# Exploring a minibinder's interface, step by step

The target is a pyridoxamine 5'-phosphate oxidase N-terminal domain-containing protein from Actinomycetes.

Target sequence: MTPTTEFLFRPEDATPMSTDEADLMPWPAAAEQFAAAPKYWLATGRADGRPHVMPVLGVWLGATLAISCRPGSVKGRNLLRDGAGGGGHCVVTAATDLGDLVLEGTARHVTGLARQDAVAAAFAATYDWRFALRDGRIFDDSLPGSPEYAFFEITLAKAFGYGPDGLTATRWRF

Starting minibinder, the initial baseline: MTEEEKKFLRNSHVLIDTPKDTDKPIEEFPLDELEIIHKVLKEFSPEEADRFIEFLKGKVPDEVIEKVRKY

Every structure and every effect on binding here is a computer prediction, not a measurement.

## Step 1

Q: What does p.Glu33Trp + p.Lys39Ile do? Binder Glu33 and Lys39, both in helix 2, respectively form a salt bridge with target Arg70 and rest against target Pro144.

A: Predicted binding is far weaker, so the baseline stays. The variant cannot be placed reliably on the target. Losing the charge pair may contribute, but the two effects cannot be separated here.

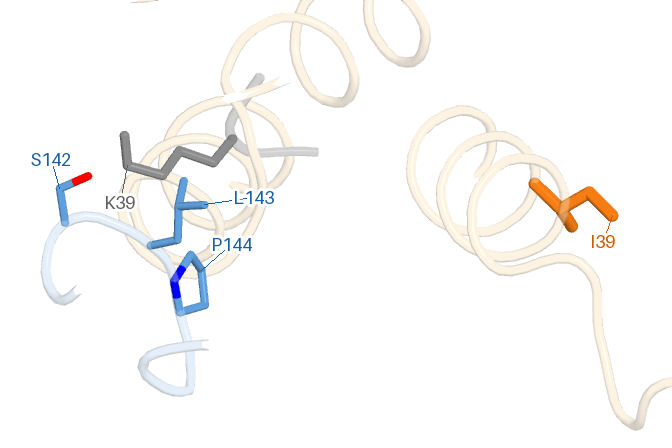
The p.Lys39Ile substitution overlaid on the earlier pose, with the old side chain gray, the new one orange, and target Ser142, Leu143 and Pro144 blue. In every panel, a dashed line is a polar contact in that particular model; only those that persist from model to model count as bonds in the text.

## Step 2

Q: How does p.Arg10Met + p.His13Ser fare in helix 1? Binder Arg10 lies along target Tyr127, Asp128 and Trp129, hydrogen bonding to the backbone of Tyr127 and Asp128. Binder His13 touches target Val56, Leu57 and Trp129.

A: The pair is predicted to impair binding severely and is dropped. No dependable arrangement emerges. Methionine cannot donate arginine's hydrogen bonds and serine covers less surface than histidine, so either could be responsible.

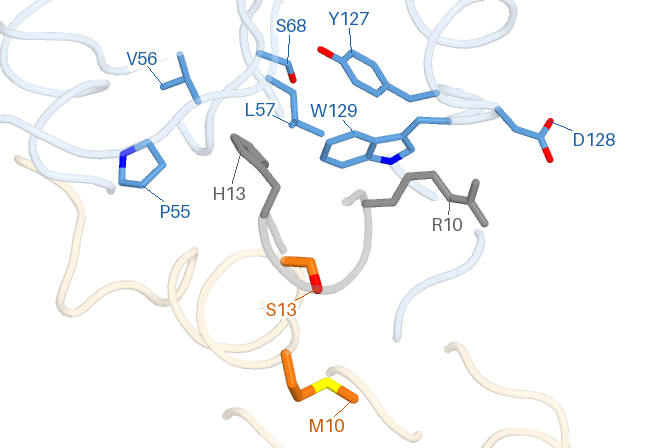
Overlaid on the earlier pose, p.Arg10Met + p.His13Ser appears with target Val56, Leu57, Tyr127, Asp128 and Trp129.

## Step 3

Q: What about p.Arg10Ile + p.Asp21Leu? Binder Arg10 engages target Tyr127 through Trp129, while binder Asp21, in a loop, touches target Val74.

A: Predicted affinity is much lower, and neither substitution is kept. The binder's position is uncertain. Both substitutions swap charge for hydrocarbon, plausibly sacrificing polar interactions such as arginine's bonds to the target backbone.

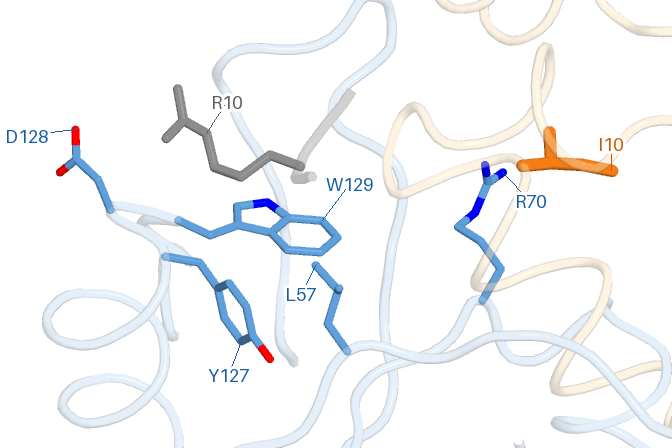
The p.Arg10Ile substitution on the earlier pose, with target Tyr127, Asp128 and Trp129.

## Step 4

Q: What happens with p.Lys39Leu alone, where the binder's lysine leans on target Pro144?

A: Modelled binding is far weaker, so lysine stays. There is no trustworthy complex to inspect. Leucine might seem a natural partner for proline, but lysine's reach or charge may suit this site better, which would also fit the isoleucine in step 1.

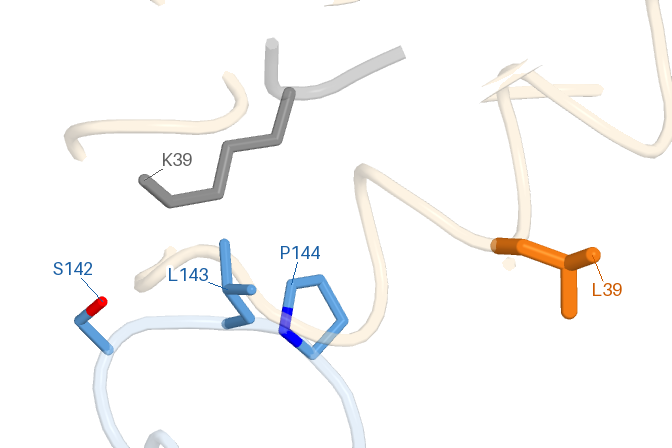
The p.Lys39Leu substitution superimposed on the earlier pose, beside target Ser142, Leu143 and Pro144.

## Step 5

Q: Binder Ile36, in helix 2, nestles against target Leu143, Pro144 and Pro147. What is the effect of p.Ile36Tyr?

A: Predicted affinity is sharply lower, and isoleucine remains. The variant finds no clear docking position. This nonpolar stretch of target loop probably accommodates compact isoleucine more easily than a large ring tipped with a hydroxyl.

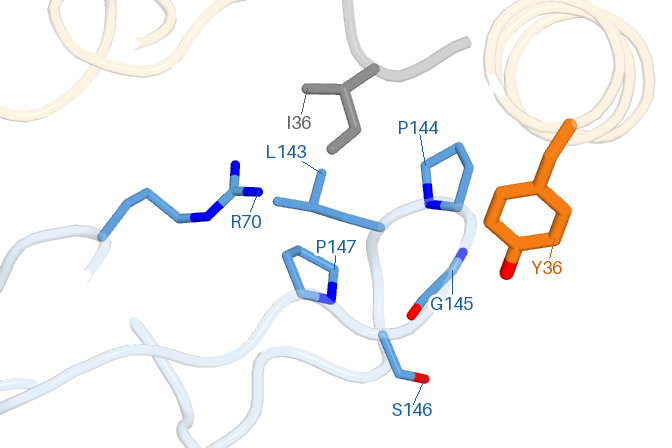
An overlay of p.Ile36Tyr on the earlier pose, with target Leu143, Pro144 and Pro147.

## Step 6

Q: Binder Lys6, in helix 1, lies against target Tyr127. What follows from reversing its charge with p.Lys6Asp?

A: The substitution is predicted to impair binding greatly and is discarded. Its contacts cannot be read reliably. Aspartate lacks lysine's long carbon chain for covering the ring, and it may also repel nearby target Asp128.

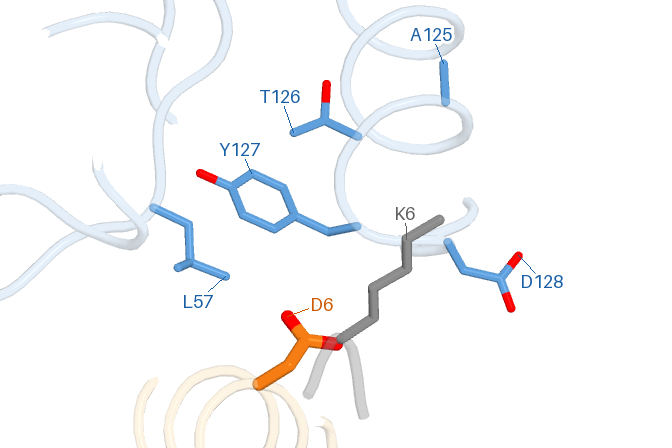
The p.Lys6Asp substitution with target Thr126, Tyr127 and Asp128.

## Step 7

Q: How does p.Met1Leu + p.Arg10Ile compare? The binder's N-terminal Met1 touches target Thr126 and Tyr127, next to where binder Arg10 bonds to the target backbone.

A: Computed binding is much weaker, leaving the baseline unchanged. The binding geometry is unresolved. Sharing Ile10 with step 3 casts suspicion on the loss of arginine, though neither step isolates it.

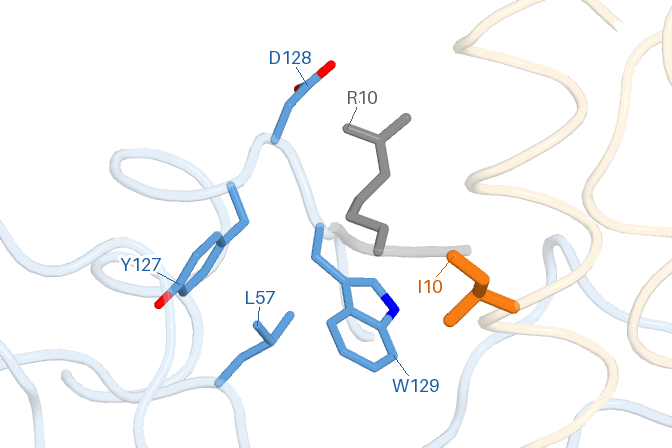
The p.Arg10Ile substitution laid over the earlier pose, near target Leu57, Tyr127, Asp128 and Trp129.

## Step 8

Q: What does p.Met1Val + p.Arg10Trp do at the same binder positions, which together cover target Thr126 through Trp129?

A: Predicted affinity is again far lower, and the pair is set aside. No convincing placement appears. Tryptophan's bulk may be no replacement for arginine's charge and hydrogen bonding, although the shorter valine could also contribute.

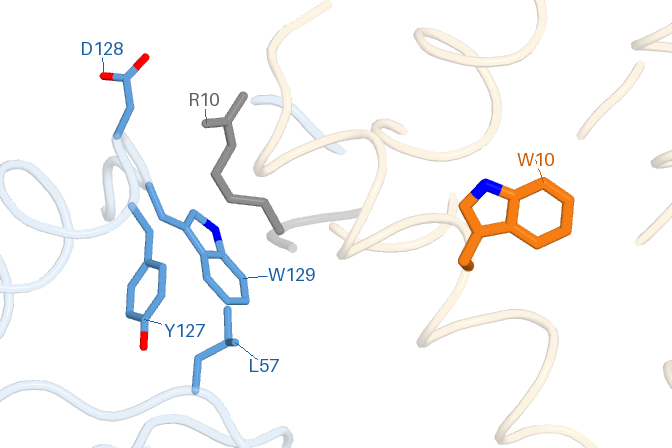
An overlay of p.Arg10Trp on the earlier pose, with target Tyr127, Asp128 and Trp129.

## Step 9

Q: In helix 1, binder Lys6 meets target Tyr127, and binder Ile16 meets target Met54 and Pro55. What comes of p.Lys6Arg + p.Ile16Glu?

A: Predicted binding is far weaker, so the baseline holds. The new contacts are uncertain. Arginine preserves the positive charge, making glutamate against a nonpolar patch the likelier, though unproven, cause.

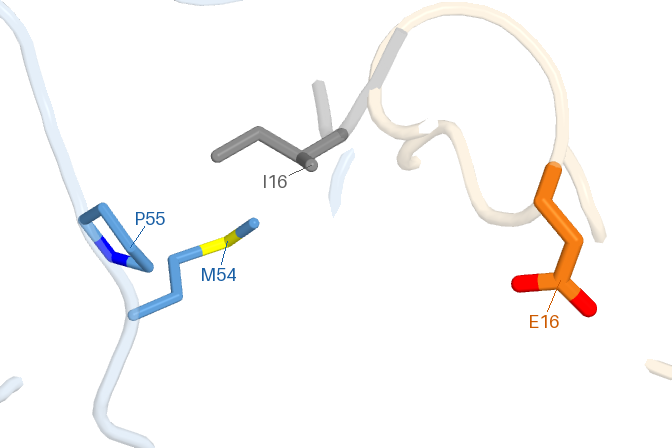
The p.Ile16Glu substitution on the earlier pose, beside target Met54 and Pro55.

## Step 10

Q: What about p.Leu9Lys + p.Ile36Met? Binder Leu9, in helix 1, contacts target Pro38, Leu57 and Tyr127, while binder Ile36 contacts target Leu143, Pro144 and Pro147.

A: The pair is predicted to impair binding and is not retained. The binder has no well-defined position. Lysine may bring charge into greasy surroundings, and flexible methionine may fit less snugly than isoleucine.

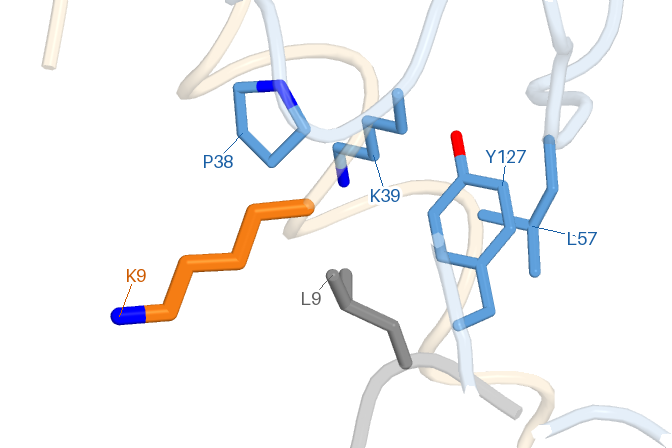
The p.Leu9Lys substitution overlaid on the earlier pose, with target Pro38, Lys39, Leu57 and Tyr127.

## Step 11

Q: Binder Glu33 pairs with target Arg70. What happens when p.Glu33Asp shortens the side chain?

A: Predicted affinity is higher, and Asp33 enters the baseline. The salt bridge with target Arg70 persists. Aspartate may hold the same charge pair with less flexibility to surrender, although the contacts themselves show no difference.

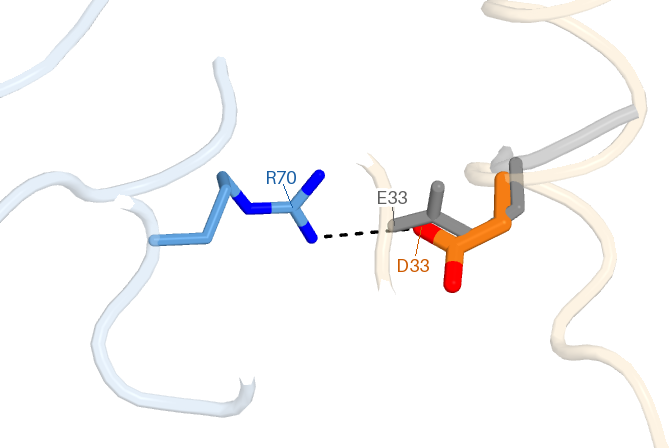
The p.Glu33Asp substitution beside target Arg70.

## Step 12

Q: How does p.Lys6Gln + p.Asp33Ser fare, given that binder Lys6 touches target Tyr127 and binder Asp33 bridges to target Arg70?

A: Modelled binding is much weaker, so Lys6 and Asp33 stay. The complex cannot be predicted with any certainty. Serine, like tryptophan in step 1, cannot form the salt bridge, a plausible cost alongside any from glutamine.

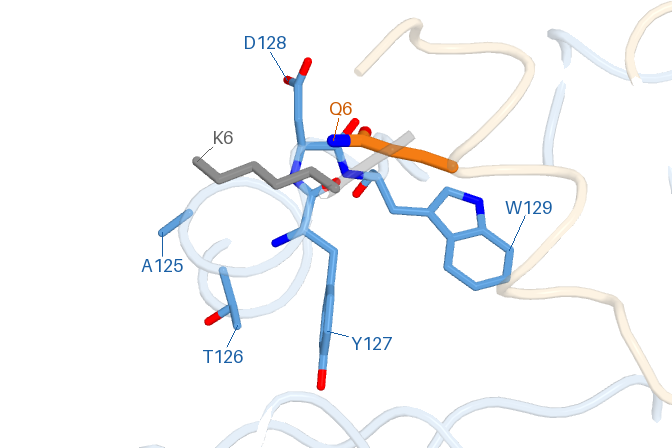
The p.Lys6Gln substitution superimposed on the earlier pose, near target Thr126, Tyr127 and Asp128.

## Step 13

Q: What does p.His13Phe + p.Tyr71Arg do? In this baseline, binder His13 touches target Val56, Leu57 and Trp129 and hydrogen bonds to the backbone of target Ser68. The binder's C-terminal Tyr71 rests on target Pro144.

A: Predicted affinity is lower, and the pair is dropped. Phe13 loses the hydrogen bond but adds target Lys39 and Pro55 to its neighbors, while Arg71 makes no lasting contact. Elsewhere, binder Phe55 reaches target Pro55, binder Arg10 stops packing against target Tyr127, and binder Ile16 leaves target Met54. The losses may outweigh the gains, but neither substitution can be singled out.

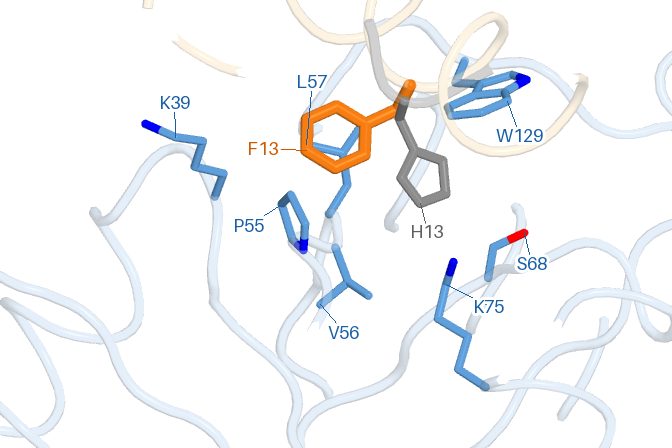
The p.His13Phe substitution among target Lys39, Pro55, Val56, Leu57, Ser68 and Trp129.

## Step 14

Q: Neither binder Lys20, in helix 1, nor binder Phe52, in helix 3, consistently touches the target. What is the effect of p.Lys20Phe + p.Phe52Leu?

A: The pair is predicted to improve binding and joins the baseline. Neither new residue settles against the target, so direct contacts do not explain the gain. A change in the binder's own packing is one possibility.

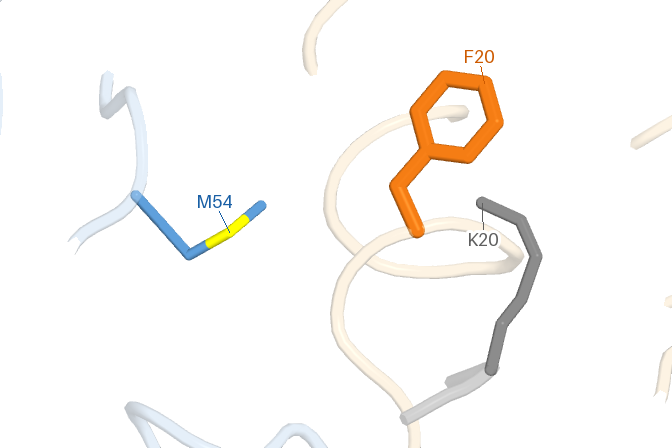
The p.Lys20Phe substitution with target Met54, the previous binder overlaid on the new pose.

## Step 15

Q: What comes of p.His13Phe + p.Pro19Leu? Binder His13 now contacts target Val56, Leu57 and Trp129, without the Ser68 bond. Binder Pro19, late in helix 1, has no regular target partner.

A: Predicted binding is far stronger, and both substitutions carry forward. Phe13 keeps histidine's neighbors and adds target Lys39 and Pro55. Leu19 makes no stable target contact, and binder Leu9 loses target Pro38. Phenylalanine may fill this largely nonpolar patch better, while replacing proline may steady the helix. Phe13 makes the same contacts in step 13 with the opposite outcome, so the accompanying substitutions appear to matter.

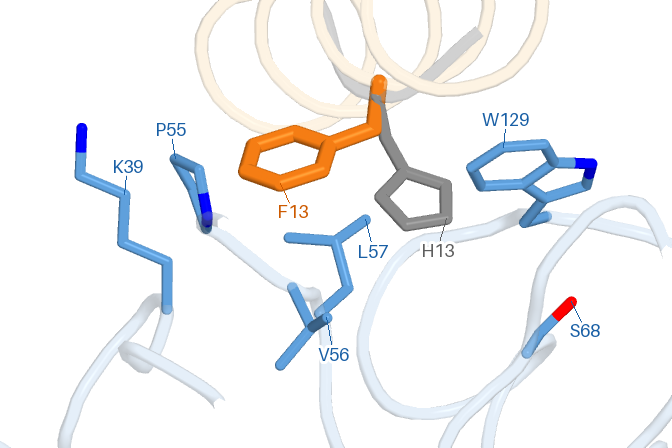
The p.His13Phe substitution with target Lys39, Pro55, Val56, Leu57 and Trp129.

## Step 16

Q: How does p.Glu35Lys + p.Val68Ile compare? Binder Glu35, in helix 2, touches target Pro144, while binder Val68, in helix 4, has no persistent target contact.

A: Predicted affinity is about the same, so the baseline stands. Lys35 still meets target Pro144, Ile68 remains off the interface, and binder Asp32 gains contact with target Gly145. Position 35 may touch proline through its carbon chain, making the sign of its charge unimportant.

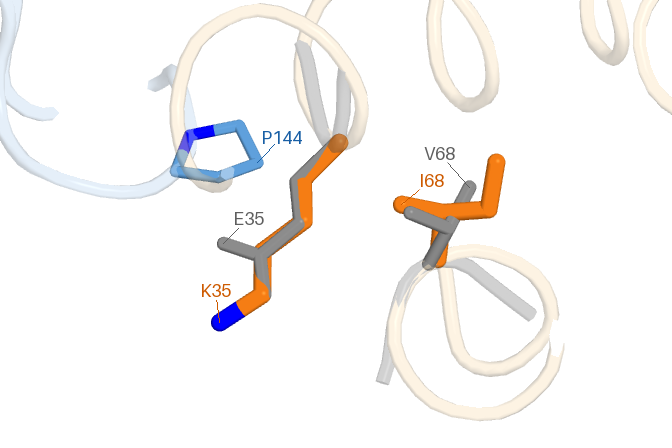
The p.Glu35Lys + p.Val68Ile substitutions with target Pro144.

## Step 17

Q: What does p.Glu3Lys + p.Phe13Thr do? Binder Glu3, in helix 1, sits near the similarly charged target Asp128. Binder Phe13 contacts target Lys39, Pro55, Val56, Leu57 and Trp129.

A: Predicted binding is essentially unchanged, and the pair is not adopted. Lys3 has no lasting target partner, and Thr13 retains only target Leu57 and Trp129. Binder Leu9 gains target Lys39, and binder Asp32 gains target Gly145. Relief of charge repulsion may offset lost packing, or the aromatic ring may matter less than its contacts suggest.

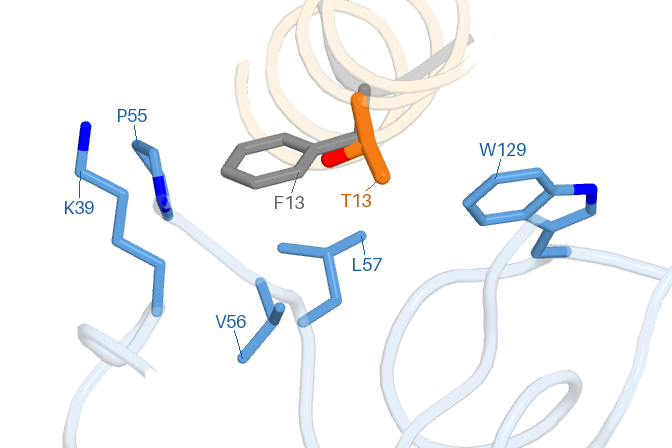
The p.Phe13Thr substitution among target Lys39, Pro55, Val56, Leu57 and Trp129.

## What this target wants from a binder

The best design comes from step 15 and carries p.His13Phe + p.Pro19Leu + p.Lys20Phe + p.Glu33Asp + p.Phe52Leu. Its interface is modelled with confidence, and its predicted binding is far stronger than the starting design's.

Final sequence: MTEEEKKFLRNSFVLIDTLFDTDKPIEEFPLDDLEIIHKVLKEFSPEEADRLIEFLKGKVPDEVIEKVRKY

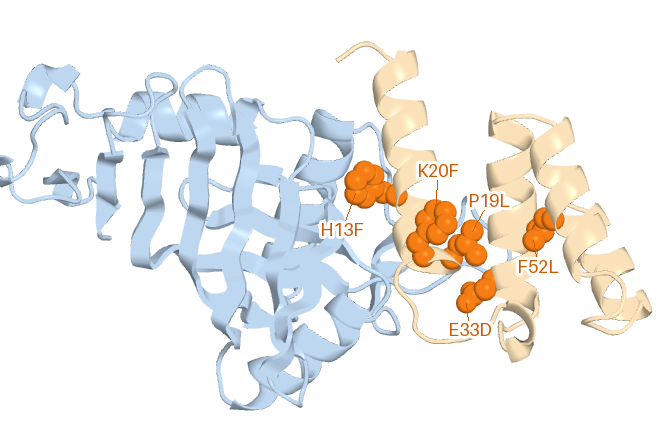
The whole final complex, with the target pale blue, the binder pale orange and the substituted side chains as orange spheres.

Along binder helix 1, the predictions favor Lys6 against target Tyr127, and Arg10 bonding to the target backbone and pairing with target Asp128, although Arg10 is never replaced alone. Nonpolar binder Leu9, Phe13, Val14 and Ile16 cover the surface around target Pro55, Leu57 and Trp129, with threonine tolerated at position 13 alongside Lys3. The favored Leu19, Phe20 and Leu52 each arrive in a pair of substitutions, and any benefit from them is probably indirect.

The target's basic residues are met by acids in the final model. Binder Asp17 and Asp21 pair with target Lys75, binder Asp23 with target Arg77, and binder Asp33 with target Arg70, where aspartate is favored over glutamate. Asp21 also hydrogen bonds to target His52 and the backbone of target Val74 and Lys75. Around target Pro144, the predictions favor the binder's compact Ile36 and long, charged Lys39, and possibly its aromatic Tyr71.

The clearest things to avoid are aspartate at binder position 6, tyrosine at 36 and leucine at 39, each predicted to weaken binding greatly on its own. With less certainty, the paired substitutions argue against removing Arg10, losing the acid at 33, or putting charge at 9 or 16.